The target was subunit F of the V-type ATP synthase from Thermus thermophilus, a component of the enzyme's central rotor.

Target sequence: MAVIADPETAQGFRLAGLEGYGASSAEEAQSLLETLVERGGYALVAVDEALLSDPERAVERLMRGRDLPVLLPIAGLKEAFQGHDVEGYMRELVRKTIGFDIKL

The starting design was a 68-residue minibinder with two helices: MSSKEKKKKKQLKKIKKQQKKIKKREDELEEILKDKDVSKKERRRIRRELAILEFILKMLAFFYKLLS

Predicted structure:
């Protein structure tokens, strides 16, 4: 799986052992998305929502006739890496993406 | 222990609890995939959810390491 984020956040993912790809603009993020989808072998590609001008259109265009990868636009990824409320952030992410309510 | 260390320890405990719940959900979905009667459409939906759950587990593991 891969993560597309701003260069600083992407480096944080790489230090954590994940495939982080840095983008500084929506155009650069879109190019990376296209490259990773065409390369293949990814079950999921996450992308910082702030790097997409139209997340729904970007996903629709790339996924025509494809089942994989799962394209996951994610809000607040940079803020999560700053570490203020990781548990709360992760709880909301799970609820929004799969509808599963984690009771703690 | 300081107030900061107490809050960090509480947050780490919650992350571990989240990991256990996510792994339980993964196990449930994997059991469903063993059923030969599950439709192609449902298999695709389950595989999508499993990919998302694996991503969430990797993020939780990273944040656990970062905070510990």
């Amino acid at each position: 799986m891969a993560v597309i984020a701003d260069p600083e956040t992407a480096q944080g993912f790489r230090l954590a052992g994940l495939e982080g790809y840095g983008a500084s603009s929506a155009e650069e993020a879109q190019s990376l998305l296209e490259t990773l989808v065409e390369r293949g072998g990814y079950a999921l590609v996450a992308v910082d929502e702030a790097l997409l001008s139209d997340p729904e259109r970007a996903v629709e265009r790339l996924m025509r006739g494809r089942d994989l990868p799962v394209l996951l636009p994610i809000a607040g990824l940079k803020e999560a890496f700053q570490g203020h409320d990781v548990e709360g952030y992760m709880r909301e992410l799970v609820r929004k993406t799969i509808g599963f309510d984690i009771k703690l | 222990m300081s107030s900061k260390e107490k809050k960090k320890k509480k947050q780490l405990k919650k992350i571990k609890k989240q990991q256990k719940k996510i792994k339980k959900r993964e196990d449930e979905l994997e059991e469903i995939l063993k059923d030969k009667d599950v439709s192609k459409k449902e298999r695709r939906r389950i595989r999508r959810e499993l990919a998302i759950l694996e991503f969430i587990l990797k993020m939780l593991a990273f944040f656990y390491k970062l905070l510990s």

The site was a largely hydrophobic surface formed by target strand residues (Leu44, Val70, Ile74) and helical residues (Phe13, Phe81, Met90, Val94, Ile98), with acidic side chains at Asp67 and Glu87. The binder's second helix lay along this surface, while its first helix met the target's Glu87 and C-terminal tail. Nothing was measured in the laboratory: all structures were computed, and each effect was judged from the predicted interface. Every mutation was made in the binder and compared with the template, the best design at that point.

## Mutant 1: R48H and E54Y

The pair R48H and E54Y was predicted to be neutral and was not retained. On the second helix, histidine preserved the arginine's contact with target Val70, and tyrosine lay against target Met1, which the glutamate had only grazed. Lost contacts with target Phe13 and Phe81 may have offset this gain.

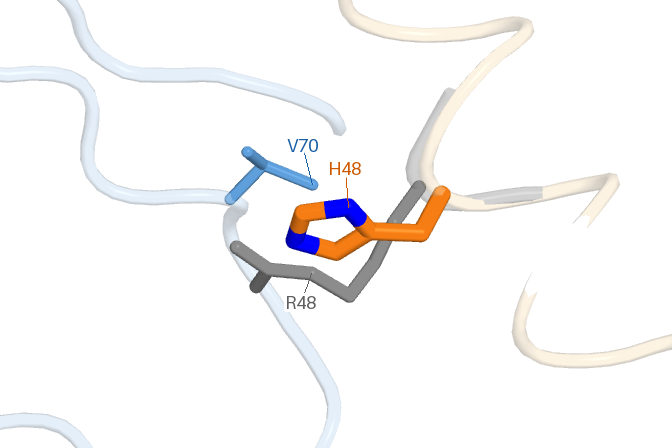
R48H beside target Val70, with the old side chain in gray, the new one in orange and the target in blue. Only one of the repeated predictions is pictured each time, with dashes for its possible hydrogen bonds; a bond that most other predictions lack is treated as absent in the text.

## Mutant 2: R45A and E49Q

With R45A and E49Q, predicted affinity was lower, and the template stood. Binder position 45 had no stable contact in either form, and Gln49 met target Ile98 as the glutamate had. The first helix lost contacts with target Leu104 and the Glu87 backbone, but nothing at the mutated positions explained the decline.

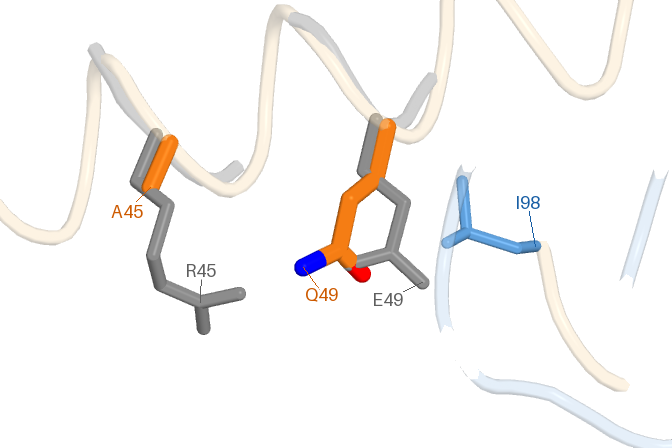
E49Q and R45A, shown with target Ile98.

## Mutant 3: Q11N and K14F

The first-helix mutations Q11N and K14F left predicted affinity about the same and were set aside. Binder position 11 remained peripheral. Phenylalanine at 14 kept the contact with target Glu87 and exchanged Leu104 for Met90 and Arg91, while binder Lys10 formed a salt bridge with Glu87. The contacts appeared to have been redistributed without net benefit.

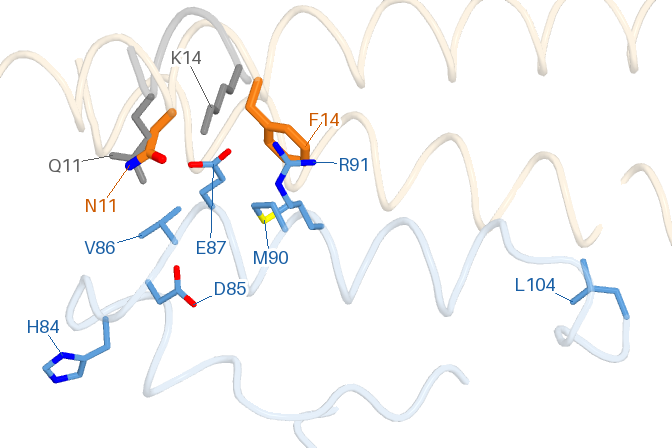
K14F and Q11N among target Val86, Glu87, Met90, Arg91 and Leu104.

## Mutant 4: F55L and I56M

Together, F55L and I56M were predicted to be neutral, leaving the template unchanged. The smaller leucine still touched target Met1 and Leu44 but no longer reached Ala46, Leu72 or Ile74. Methionine added target Leu93 to the isoleucine's partners, Met90 and Val94, so one mutation may have compensated for the other.

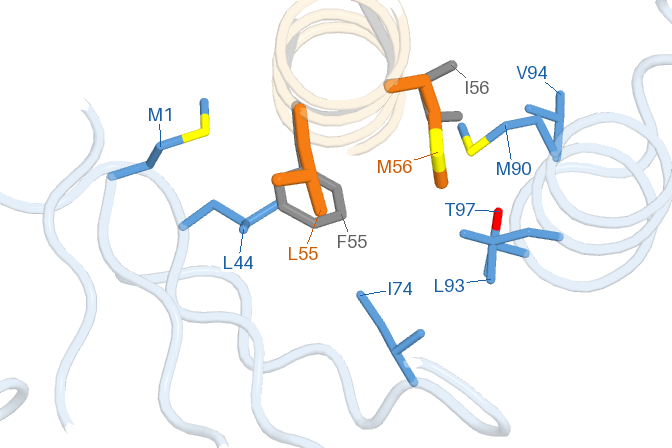
F55L and I56M with target Met1, Leu44, Ile74, Met90, Leu93 and Val94.

## Mutant 5: A51L and I52S

The predicted effect of A51L with I52S was negative, and both were discarded. Binder Ile52 had rested against target Leu44, Val70 and Ile98, which the short, polar serine hardly reached. Leucine at 51 kept target Ala43 but traded Leu44 for Val70. Lost hydrophobic packing was a plausible cause, although the added bulk at 51 could also have contributed.

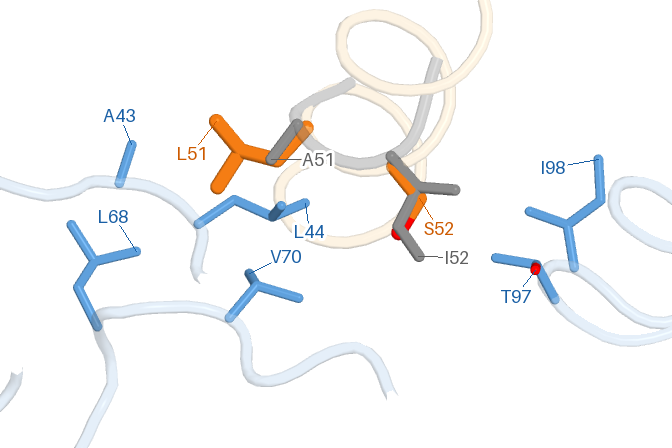
A51L and I52S near target Ala43, Leu44, Val70 and Ile98.

## Mutant 6: E5K, Q11F, Q18L and A51L

Combining E5K, Q11F, Q18L and A51L was predicted to destabilize the complex, so none was kept. Binder position 5 made no lasting contact, and Phe11 settled against target Val86 and Glu87. Leucine at 18 could not reproduce the glutamine's hydrogen bond to the target Glu87 backbone. Position 51 again shifted from target Leu44 to Val70, and this second decline suggested, without proving, that alanine suited it better.

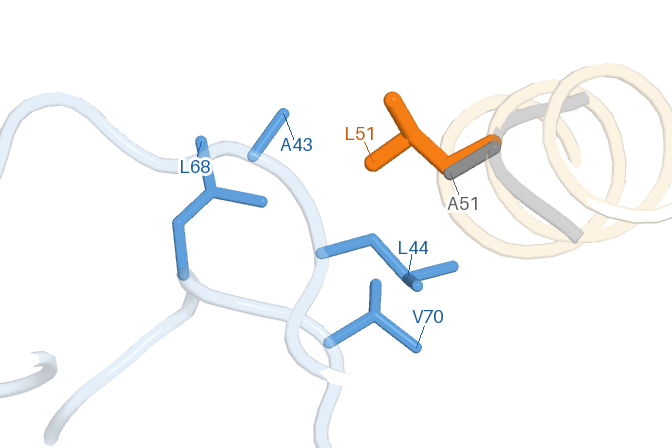
A51L with target Ala43, Leu44, Leu68 and Val70.

## Mutant 7: R48E, I52L, L60V and F62W

The set R48E, I52L, L60V and F62W was predicted to be strongly deleterious and was rejected. The original residues had all contacted the target, at positions including Val70, Ile98, Met90 and Phe81. The mutant could not be placed reliably on the target, so there were no new contacts from which to identify a cause.

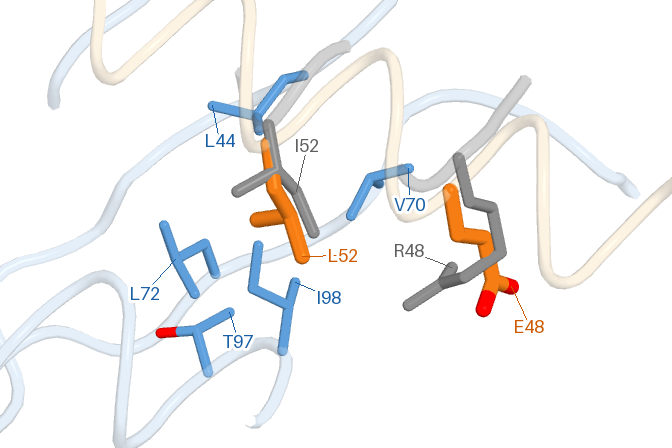
I52L and R48E with target Leu44, Val70, Leu72, Thr97 and Ile98.

## Mutant 8: Q18N and L60Y

With Q18N and L60Y, predicted affinity was much higher, and this mutant became the template. The shorter asparagine gave up target Ile102 and the Glu87 backbone hydrogen bond for a contact with Leu104. Tyrosine, like leucine before it, lay against target Met90. Elsewhere, binder Lys14 formed a salt bridge with target Glu87, and binder Phe63 and Leu66 reached target Tyr89 and Phe81, respectively. Aromatic rings pack favorably against methionine, so tyrosine may have seated this end of the helix better, though its contribution was not isolated.

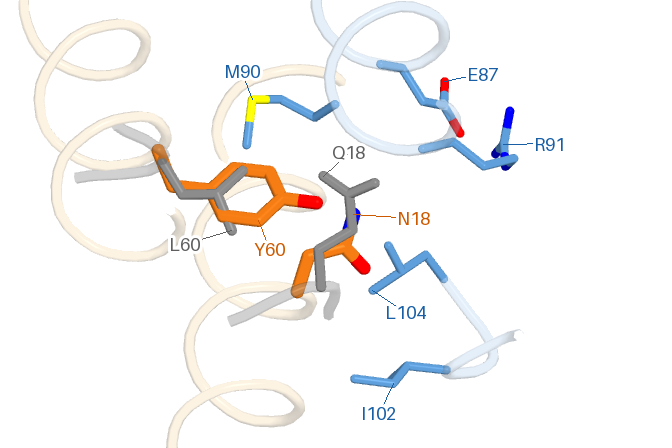
Q18N and L60Y among target Glu87, Met90, Arg91, Ile102 and Leu104.

## Mutant 9: Q11F and Y60L

Q11F with the reversion Y60L had a large negative predicted effect, and the template was kept. Phenylalanine contacted target Val86 and Glu87, where glutamine had made no stable contact, and leucine still touched target Met90. However, binder Lys14 lost its packing against target Glu87, and binder Phe55 lost target Ile74. The result was consistent with tyrosine contributing more than simple contact with Met90.

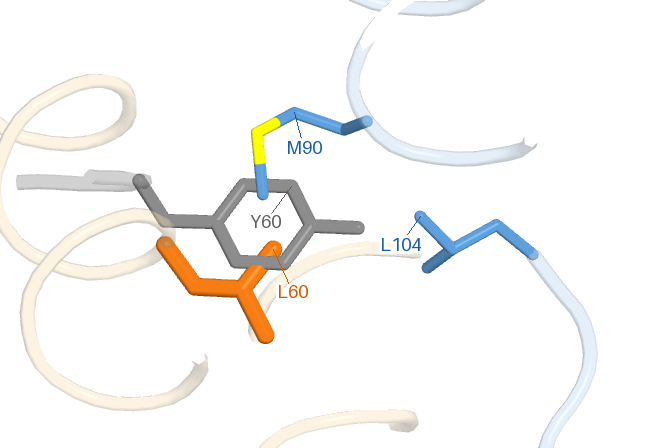
Y60L beside target Met90 and Leu104.

## Mutant 10: N18S and I52K

N18S and I52K produced no appreciable change in predicted affinity and were not adopted. Serine loosened the contact with target Leu104. Lysine retained the isoleucine's partners, target Val70, Thr97 and Ile98, presumably through the long aliphatic part of its side chain. Nearby, binder Arg47 gained a salt bridge with target Asp67.

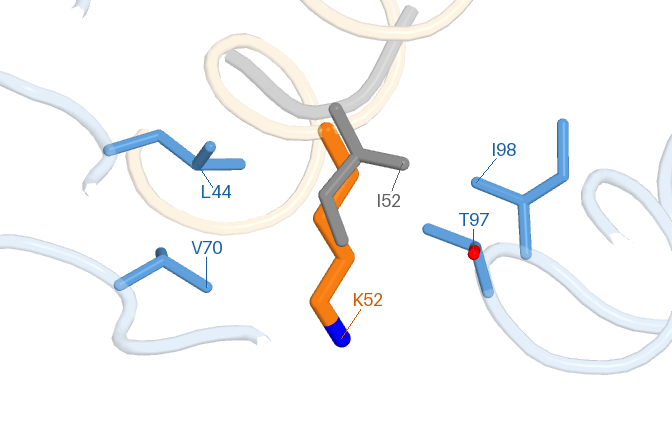
I52K against target Leu44, Val70, Thr97 and Ile98.

## Mutant 11: M59I and Y60L

The pair M59I and Y60L was predicted to destabilize the complex greatly and was discarded. The branched isoleucine kept target Met90 but lost the methionine's reach to Phe13, and leucine at 60 only brushed Met90. The salt bridge from binder Lys14 to target Glu87 also disappeared. A second large decline on removing the tyrosine strengthened the inference that it mattered.

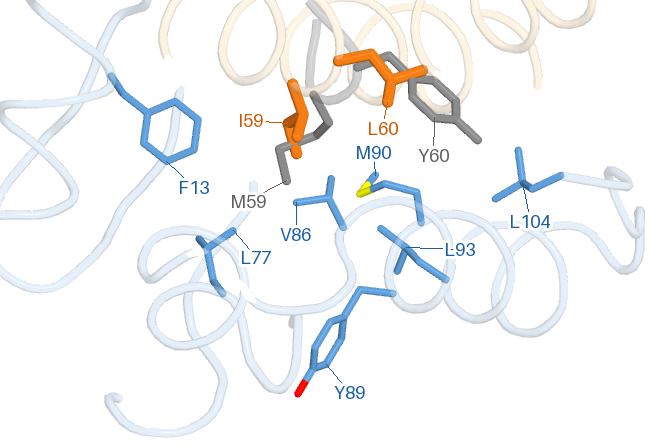
M59I and Y60L with target Phe13, Val86, Met90 and Leu93.

## Mutant 12: K14F and E54D

Predicted affinity was lower with K14F and E54D, and neither was retained. Phenylalanine touched target Glu87 and Leu104 but could not form the lysine's salt bridge, while the shorter aspartate lost a marginal contact with target Met1. K14F had been tolerated in mutant 3, whose template lacked that bridge, so its loss was a reasonable explanation here.

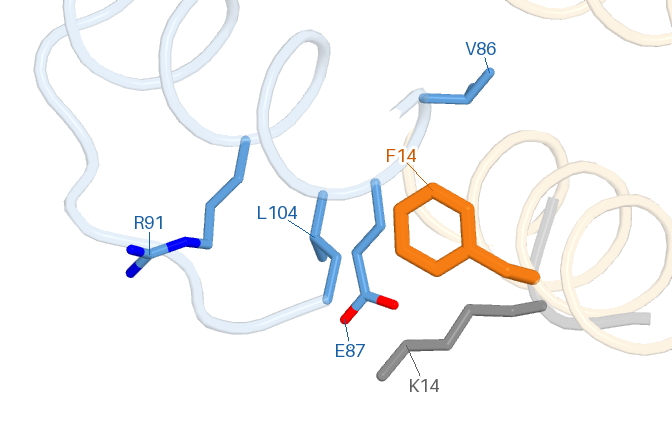
K14F near target Val86, Glu87, Arg91 and Leu104.

## Mutant 13: E42M, R43K, E49Q and I52K

The predicted effect of E42M, R43K, E49Q and I52K was slightly positive, and all four entered the template. Binder positions 42 and 43 stayed clear of the target. Glutamine at 49 packed more closely against target Ile98, lysine at 52 again preserved the isoleucine's contacts, and binder Arg48 gained a hydrogen bond to the target Asp67 backbone. Because E49Q and I52K had each appeared earlier without benefit, neither could be credited alone.

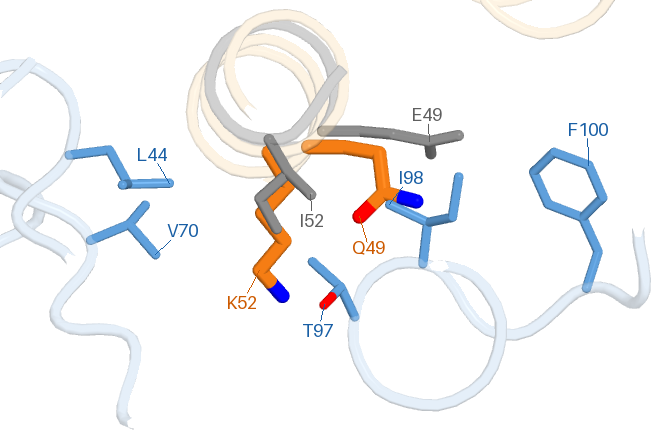
I52K and E49Q with target Val70, Thr97, Ile98 and Phe100.

## Mutant 14: N18S and M59L

N18S with M59L was predicted to be deleterious, so the template stood. Serine lost the asparagine's faint contact with target Ile102. Leucine held target Phe13 and Met90 but not Leu93, from which binder Phe55 and Ile56 also withdrew. Since N18S had been tolerated in mutant 10, removal of the longer, flexible methionine was the likelier cause.

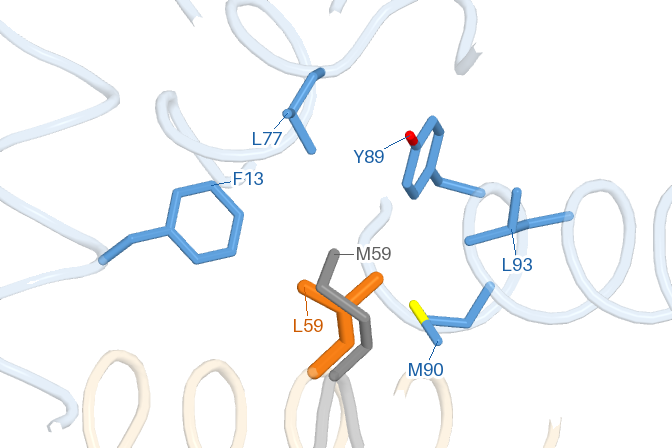
M59L among target Phe13, Leu77, Tyr89, Met90 and Leu93.

## Mutant 15: K10R and F62I

K10R and F62I were predicted to stabilize the complex slightly, and both were carried forward. Binder position 10 had no persistent contact before or after. Isoleucine kept the phenylalanine's partners, target Ala16 and Phe81, and added Phe13, perhaps because the smaller side chain fitted more closely. Binder Gln49 also gained a hydrogen bond to target Asp101.

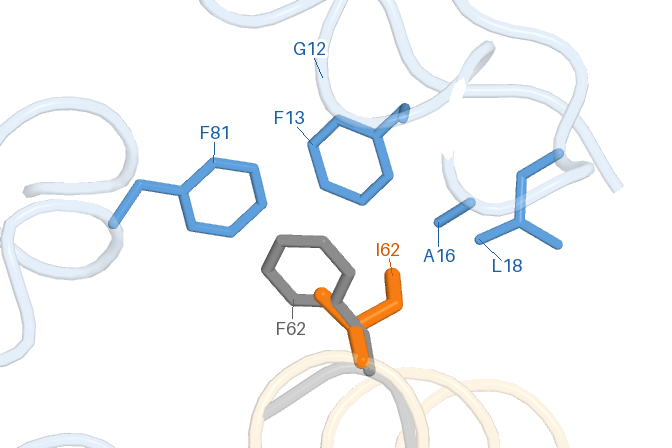
F62I with target Phe13, Ala16, Leu18 and Phe81.

## Mutant 16: K58W and Y60M

For K58W with Y60M the predicted effect was negative, and neither was kept. Tryptophan added target Gly17 to the lysine's contacts with Met1 and Leu18, and methionine remained against target Met90. Binder Phe63 lost target Phe81, however, and binder Lys14 came near the similarly charged target Arg91. The decline again fitted a preference for tyrosine at 60, although tryptophan may have shared responsibility.

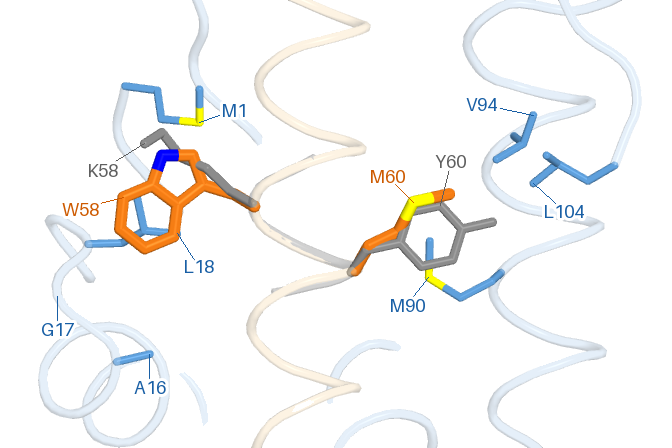
K58W and Y60M with target Met1, Gly17, Leu18 and Met90.

## The final design and the target's preferences

Mutant 15 was the best design overall, with much higher predicted affinity than the start and a confidently modelled interface. It carried K10R, Q18N, E42M, R43K, E49Q, I52K, L60Y and F62I.

Final sequence: MSSKEKKKKRQLKKIKKNQKKIKKREDELEEILKDKDVSKKMKRRIRRQLAKLEFILKMYAIFYKLLS

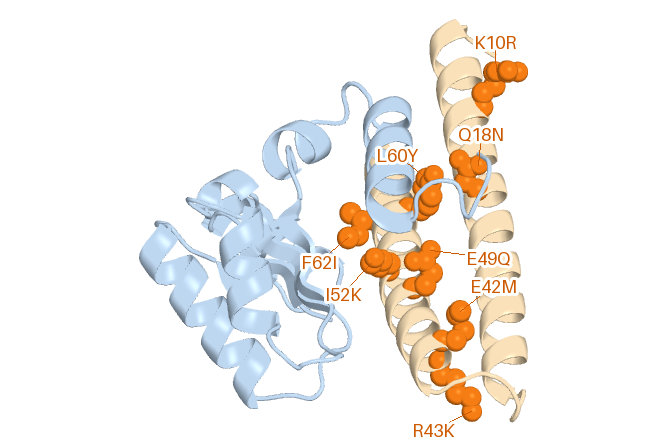
The final complex, with the target in pale blue, the binder in pale orange and side chains that differ from the start as orange spheres.

The predictions favored a continuous hydrophobic face on the binder's second helix. The clearest preference was for tyrosine at 60 against target Met90, inferred from combined mutations. Around it, the favored design had a flexible methionine at 59 reaching target Phe13 and Leu93, a compact isoleucine at 62, and broadly packed phenylalanines at 55 and 63, although leucine at 55 was tolerated alongside methionine at 56. Position 51 appeared to suit a small residue, and position 52 one with enough aliphatic surface to cover target Val70, as isoleucine and lysine both had.

Polar contacts bordered this face, with binder Lys14, Arg25 and Arg44 pairing with target Glu87, Asp101 and Asp67, respectively. The predictions disfavored combinations that replaced binder Tyr60 or Met59, enlarged Ala51, put serine at 52, or removed the established Lys14 salt bridge.